# A nanobody interface with a predicted acetyltransferase

The target was a predicted acetyltransferase from Bacillota.

Target sequence: MDIRFATMNDIDAVTELERRCFPPEEAAEKDSFEKRLTVFPNHFWLLEDSGKLASMINGMTTDIPILRDEMFEDATMHREEGQWQMIFGVATLPEYQKMGCASKLMERVIADVKEQERKGIVLTCKESLIPFYERFGFVNEGKSMSKHGGAVWYDMRLVFEEL

Starting nanobody, numbered sequentially along the chain: QVQLQESGGGLVQPGGSLRLSCAASGSTSGILAMGWYRQVPGKERELVATINSQGIPNFADSARGRFTISRGNAKNTVYLQMNNLKPEDTAVYYCWSYDAFVPGGETWGQGTQVTVSS

Folding the sequences together gives this model.
Amino acid sequence: MDIRFATMNDIDAVTELERRCFPPEEAAEKDSFEKRLTVFPNHFWLLEDSGKLASMINGMTTDIPILRDEMFEDATMHREEGQWQMIFGVATLPEYQKMGCASKLMERVIADVKEQERKGIVLTCKESLIPFYERFGFVNEGKSMSKHGGAVWYDMRLVFEEL
Amino acid sequence: QVQLQESGGGLVQPGGSLRLSCAASGSTSGILAMGWYRQVPGKERELVATINSQGIPNFADSARGRFTISRGNAKNTVYLQMNNLKPEDTAVYYCWSYDAFVPGGETWGQGTQVTVSS
């Protein structure tokens, strides 16, 4: 299995993966991915198995320290030099779940963001996934103000130690 | 406020080449991407190519392999080099920018006509 960054050539594959992994009210649509891939393709981590897209993590960078709902649909909020990596989603095809794909991909994201010398990573997740993210060192900061997709979310933050 | 000024359109024979230029001026520090869309009368405006602030390009299928996009040094100028032009490339070509400080993000040039005809 290989990890790489996305290009615009991946737009159909990433859109289909998103559709298969998230409810329609939460899933980003193709036109949102078009803007994201135009602006920050270097923040789309893709895990492939023999050319098949198995798992994806994507998000923008910013100095805003909280993941806001408008970030999901407004790629102009991206700041390449931002101190926080936001994560919009961790999507793994059902047939690849329980194979450690999301964990392997998250470990690569953490390593890359640390190498980029950012302060840390911010995401929201559903309550059932809090233990999963805690294993990587994310801290549960409580219920989010986010209303994305009409769901209840928890803010999670991974802060890298100072030098 | 970003202003976009286009140049380089014109009439060319099939198989020919043209180079379009677009200069952005005004408050350009928030530009995240620039590029080109085109519009054939009676159709919707369609993407041709973009390039982001890190130099990563994107092309529509119809442009891939025939067109290249580049940015000028340290600058808010983009160039579209169009090679092996076909009659179906005939359209008005609009410069486009995507900007953090513009409501809705998008700014458009006035357009330049490209006509591919023998």

All structures and changes in binding described here were computed, and none was checked by experiment.

## The CDR loops along the target surface

The first candidate combined L32R in CDR1, I56L in CDR2 and E106K in CDR3, and scored far below the starting nanobody, the initial reference. L32 had rested against target V39 and T76, I56 against target P41, and E106 had formed a salt bridge with target K35. The candidate could not be placed reliably. A charge on a largely nonpolar patch and a lysine facing another lysine were both plausible liabilities.

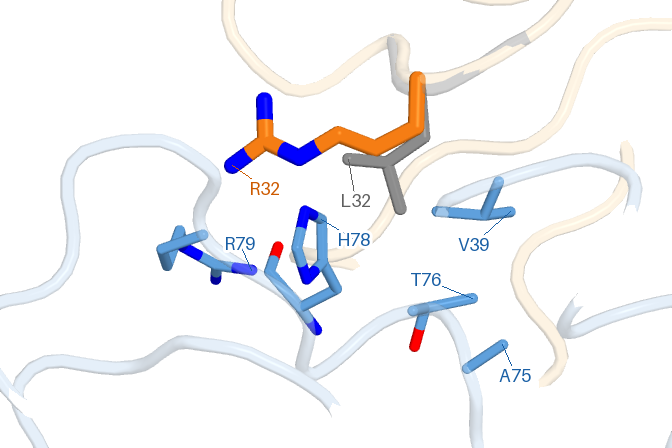
L32R overlaid on the reference pose near target V39, T76 and H78, with the old side chain gray, the new one orange and target residues blue. The close-ups each come from a single predicted structure, whose polar contacts are dashed; the text goes by what most predictions agree on, which may be fewer bonds.

Pairing L32Y with N58Y in CDR2 was predicted to be very damaging. Bulky rings replaced the leucine beside target V39 and T76 and the asparagine against target M8. Either might have crowded its site, but no dependable complex emerged to show this.

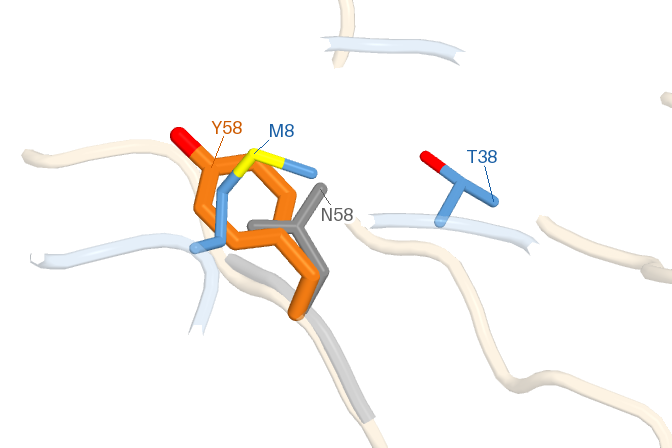
N58Y superimposed on the reference pose, with target M8 and T38.

## CDR3 beside target T76

With Y98N and D99G, predicted affinity was much lower. Y98 had spanned target K35, V39, A75 and T76, whereas D99 only grazed T76. Asparagine cannot cover the area of an aromatic ring, and glycine may have loosened the loop, though the new binding geometry remained uncertain.

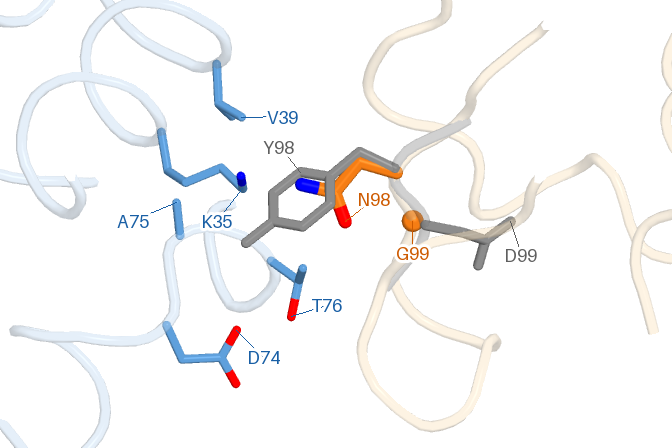
Y98N and D99G laid onto the reference pose beside target K35, V39, A75 and T76.

The candidate carrying D99E and A100S scored above the reference and replaced it. Position 99 still made only glancing contact with target T76. A100 had brushed target T76 and R79, while S100 formed a hydrogen bond to the T76 backbone. That bond may have outweighed the accompanying loss of the salt bridge from E106 to target K35, but the mutations were not tested separately.

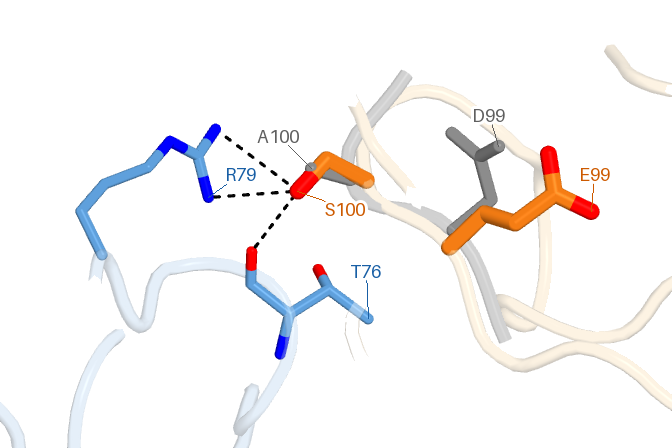
D99E and A100S beside target T76 and R79.

Next came L32W, N58S and E99R, which sharply lowered predicted affinity and left the pose unresolved. Tryptophan may have been too large for the leucine's place on target V39 and T76, and serine too short to reach target M8. Arginine also reversed the charge at the edge of the contact with T76.

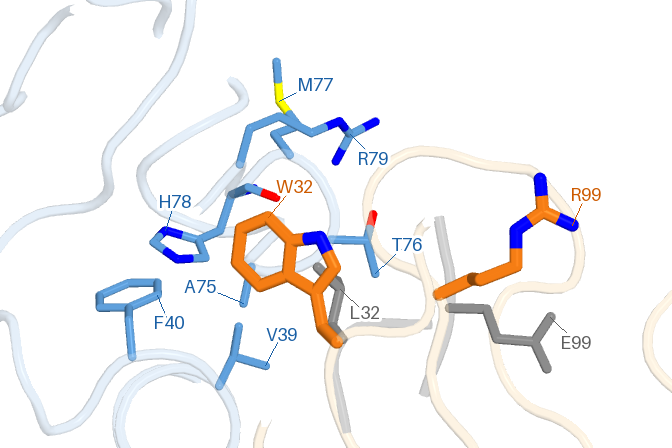
L32W and E99R overlaid on the reference pose near target V39, T76, H78 and R79.

N58D with Y98K likewise scored far below the reference. Both put charges where neutral residues had packed, N58 against target M8 and Y98 against target K35, V39 and T76. No reliable arrangement was found, but exchanging a ring for a positive charge near K35 was a likely cost.

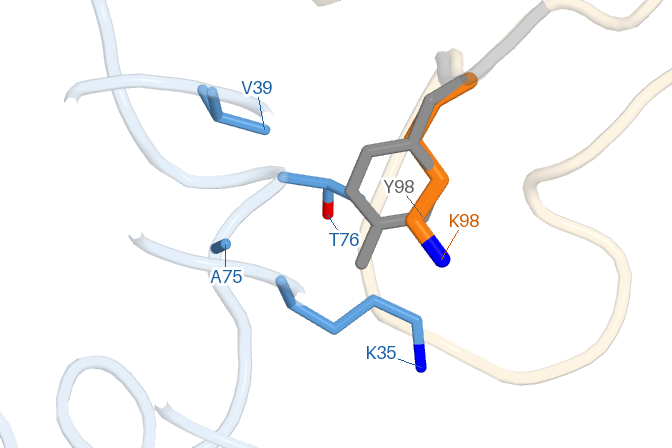
Y98K placed on the reference pose among target K35, V39, A75 and T76.

E99S and S100A together were predicted to be advantageous, and this candidate became the reference. S99 only skimmed target T76, and the restored alanine gave up the hydrogen bond to its backbone. Elsewhere, E106 regained its salt bridge with target K35, and N52 gained a hydrogen bond to the backbone of target T38, although T50 lost its packing there. The sole difference from the starting nanobody was now D99S. Serine therefore appeared preferable to aspartate here, perhaps through an effect on the loop, since its own contact explained little.

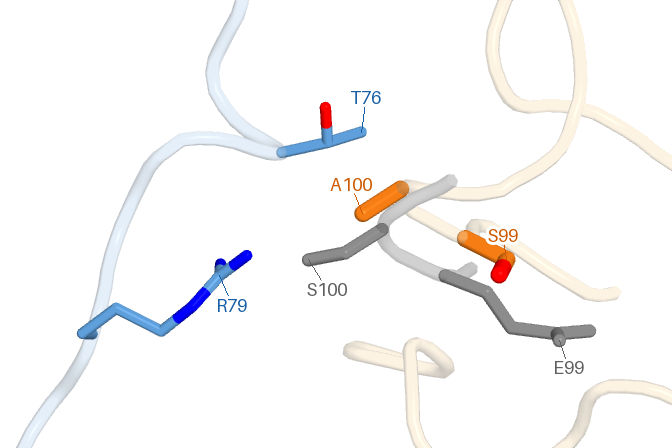
E99S and S100A next to target T76 and R79.

## The patch around target V39

A candidate with I56P and Y98W had far lower predicted affinity. I56 had lain against target P41 and N42, and Y98 across target K35, V39, A75 and T76. With no trustworthy pose, the cause stayed open: proline could have distorted CDR2, or tryptophan, although aromatic, could have fitted the tyrosine's site poorly.

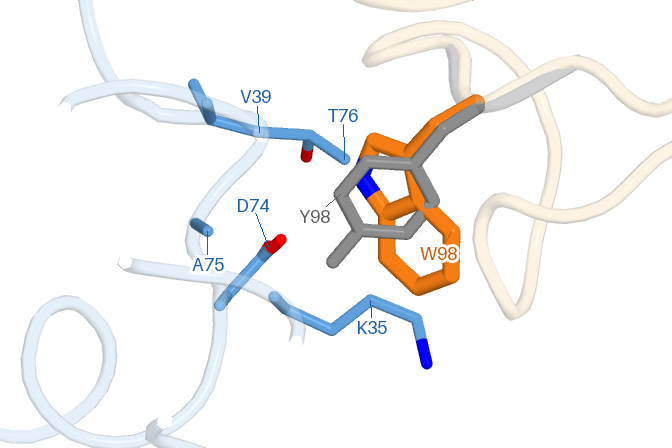
Y98W superimposed on the reference pose, with target K35, V39, A75 and T76.

Q54D in CDR2, combined with Y98L, was predicted to be strongly damaging. L98 kept contact with target K35 and T76 but no longer reached V39 or A75. D54 still lay against target E80, now bringing like charges together. New contacts formed, including hydrogen bonds from framework Y37 to target E34 and from N58 to the backbone of target L37. These apparently failed to offset the reduced coverage, the repulsion or both.

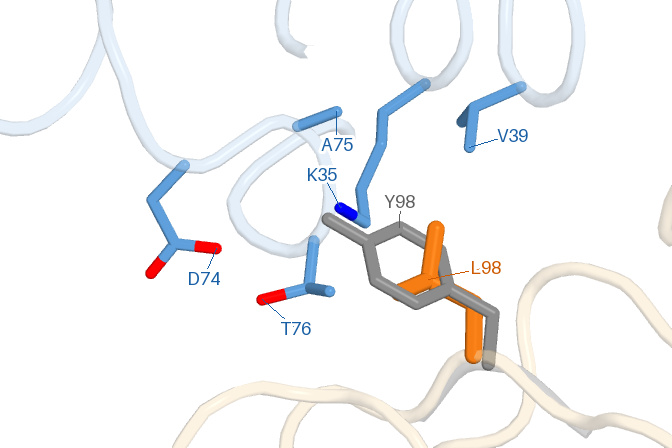
Y98L among target K35, V39, A75 and T76.

The combination of L32Y, T50N and Y98D scored far below the reference and gave no convincing complex. L32 had fitted against target V39, T76 and H78, while T50 in CDR2 scarcely met target T38. Enlarging the leucine may have hurt, as may leaving a small charged aspartate on the surface that Y98 had covered.

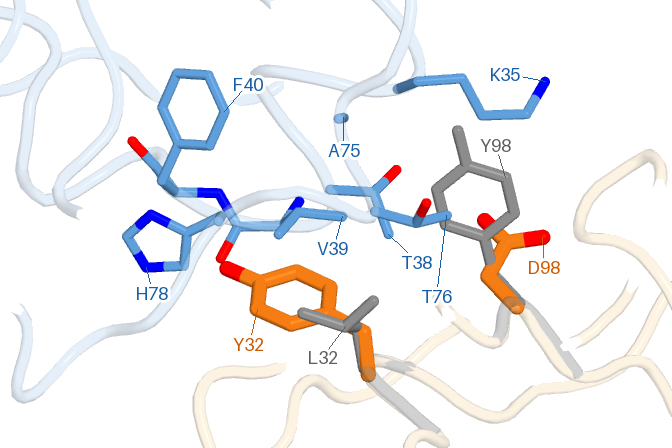
L32Y and Y98D laid onto the reference pose near target K35, V39, T76 and H78.

Predicted affinity was also much lower with L32M and N52P, and the modelled placement was doubtful. N52 in CDR2 had made hydrogen bonds to the backbone of target T38 and V39, and proline has no donor with which to replace them. Methionine kept the leucine's nonpolar character beside V39 but changed its shape, and its separate effect was unknown.

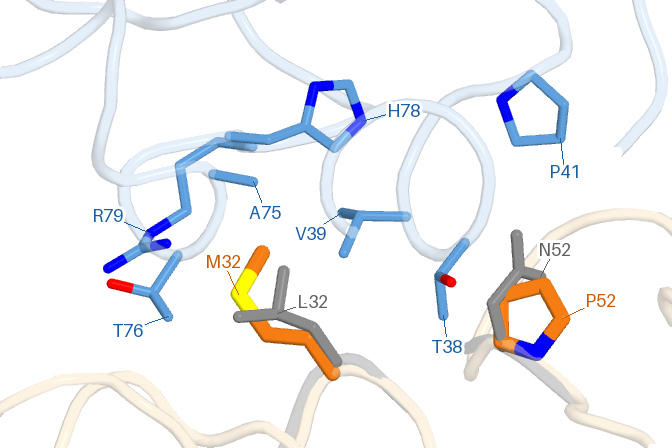
L32M and N52P with target T38, V39, P41 and T76.

## The surfaces around target M8, K35 and P41

N58Q, A100S and E106D gave much higher predicted affinity, and all were carried into the new reference. Where N58 had simply rested on target M8, the longer glutamine also reached target T7 and formed a hydrogen bond to the M8 backbone. S100 sat more closely against target T76 than alanine had, and the shorter D106 kept the salt bridge with target K35.

The framework joined in, with Y37 hydrogen bonding to target E34 and L47 lying against it. T50 regained its packing on target T38, while N52 lost its bond to that residue's backbone. The broader interface probably explained the gain, though no single mutation could be credited.

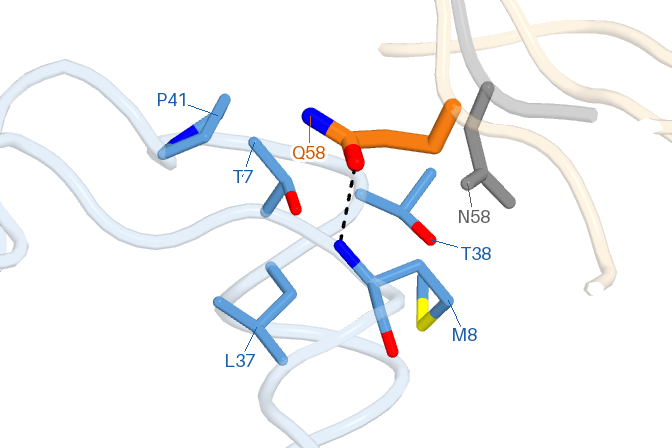
N58Q beside target T7, M8, L37 and T38.

Introducing A33V in CDR1, I56K and W96I in CDR3 was predicted to be highly damaging. W96 had covered target K35 and T38, I56 had met target P41 and N42, and A33 had just reached T38. The candidate found no settled pose. Loss of the broad indole surface and a new charge beside P41 were both possible causes.

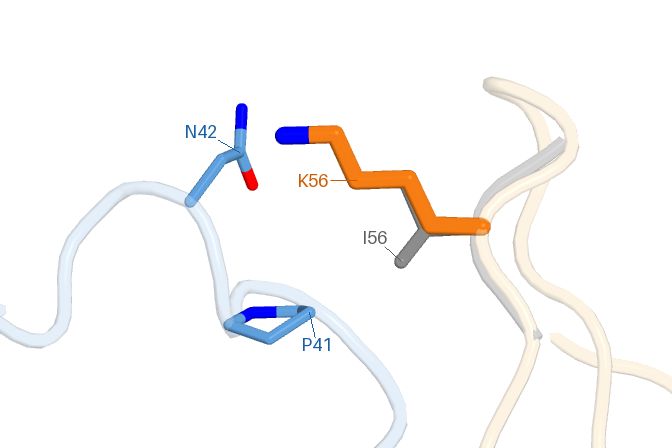
I56K overlaid on the reference pose beside target P41 and N42.

The candidate with A33Y, I56Y and Y98E scored far below the reference, again without a credible binding mode. Its new rings may have crowded target T38 and the surface at P41 and N42. Glutamate at 98 might have attracted target K35, but lacked the ring that had also covered V39, A75 and T76.

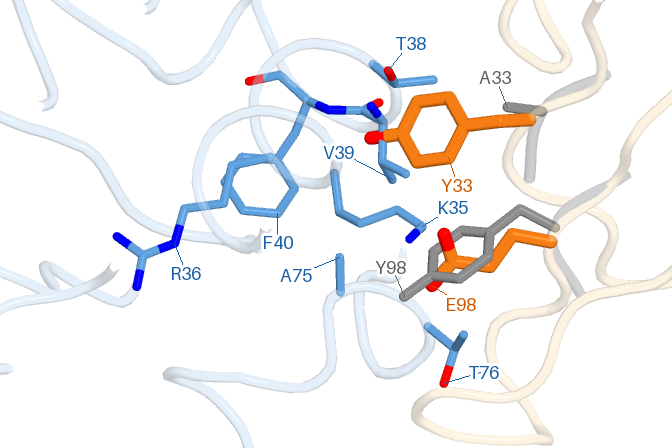
A33Y and Y98E placed on the reference pose near target K35, T38, V39 and T76.

A33G, I56M and S100G lowered predicted affinity greatly. The glycines removed a slight contact with target T38 and the serine's packing on target T76, while a flexible methionine replaced the branched isoleucine at target P41 and N42. Added mobility may have been costly, but the complex was too uncertain to tell.

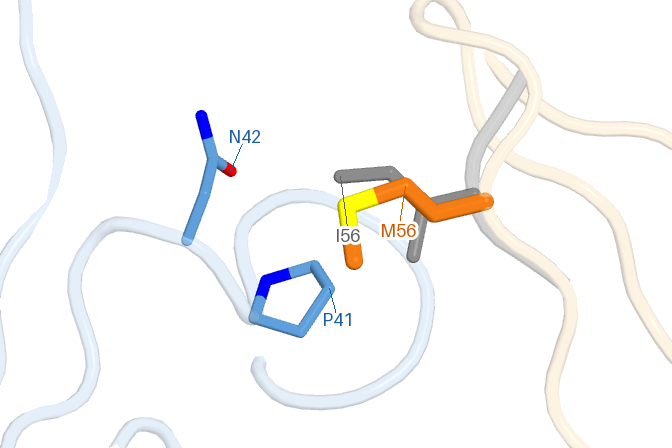
I56M superimposed on the reference pose, with target P41 and N42.

## The whole interface

The best design was the reference formed by N58Q, A100S and E106D, which also retained D99S. It scored far above the starting nanobody, and its interface was modelled with confidence.

Final sequence: QVQLQESGGGLVQPGGSLRLSCAASGSTSGILAMGWYRQVPGKERELVATINSQGIPQFADSARGRFTISRGNAKNTVYLQMNNLKPEDTAVYYCWSYSSFVPGGDTWGQGTQVTVSS

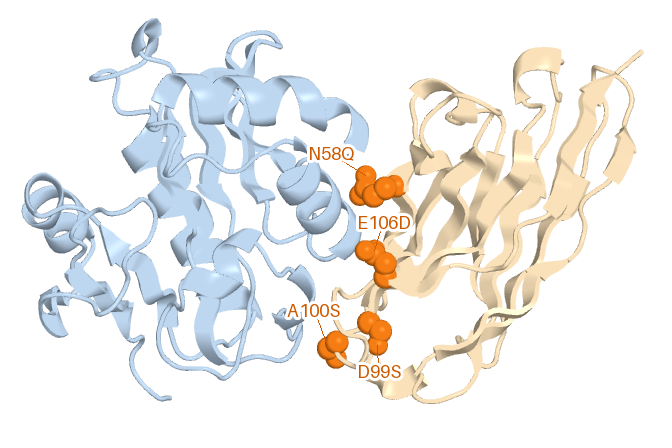
The final complex, with the target pale blue, the nanobody pale orange and the side chains of N58Q, D99S, A100S and E106D as orange spheres.

The predictions favored a binder that covered target K35, T38, V39, A75 and T76 with nonpolar and aromatic side chains, supplied by L32, W96 and Y98, and that set the branched I56 against target P41 and N42. Around this core they favored neutral amides: N52 and Q58 bonding to the target backbone at V39 and M8, and Q54 beside target E80. Small serines at 99 and 100 suited the edge near target T76, and an acid at 106 paired with target K35. Framework Y37 and L47 at target E34, and R64 at target N9, extended the interface.

The predictions disfavored every candidate that replaced L32, I56 or Y98, although each carried other mutations, so none of these residues was shown to be irreplaceable. With the same caution, they argued against like charges facing target K35 or E80, prolines in CDR2, glycines at 99 or 100, and bulky rings at 32, 33 or 58.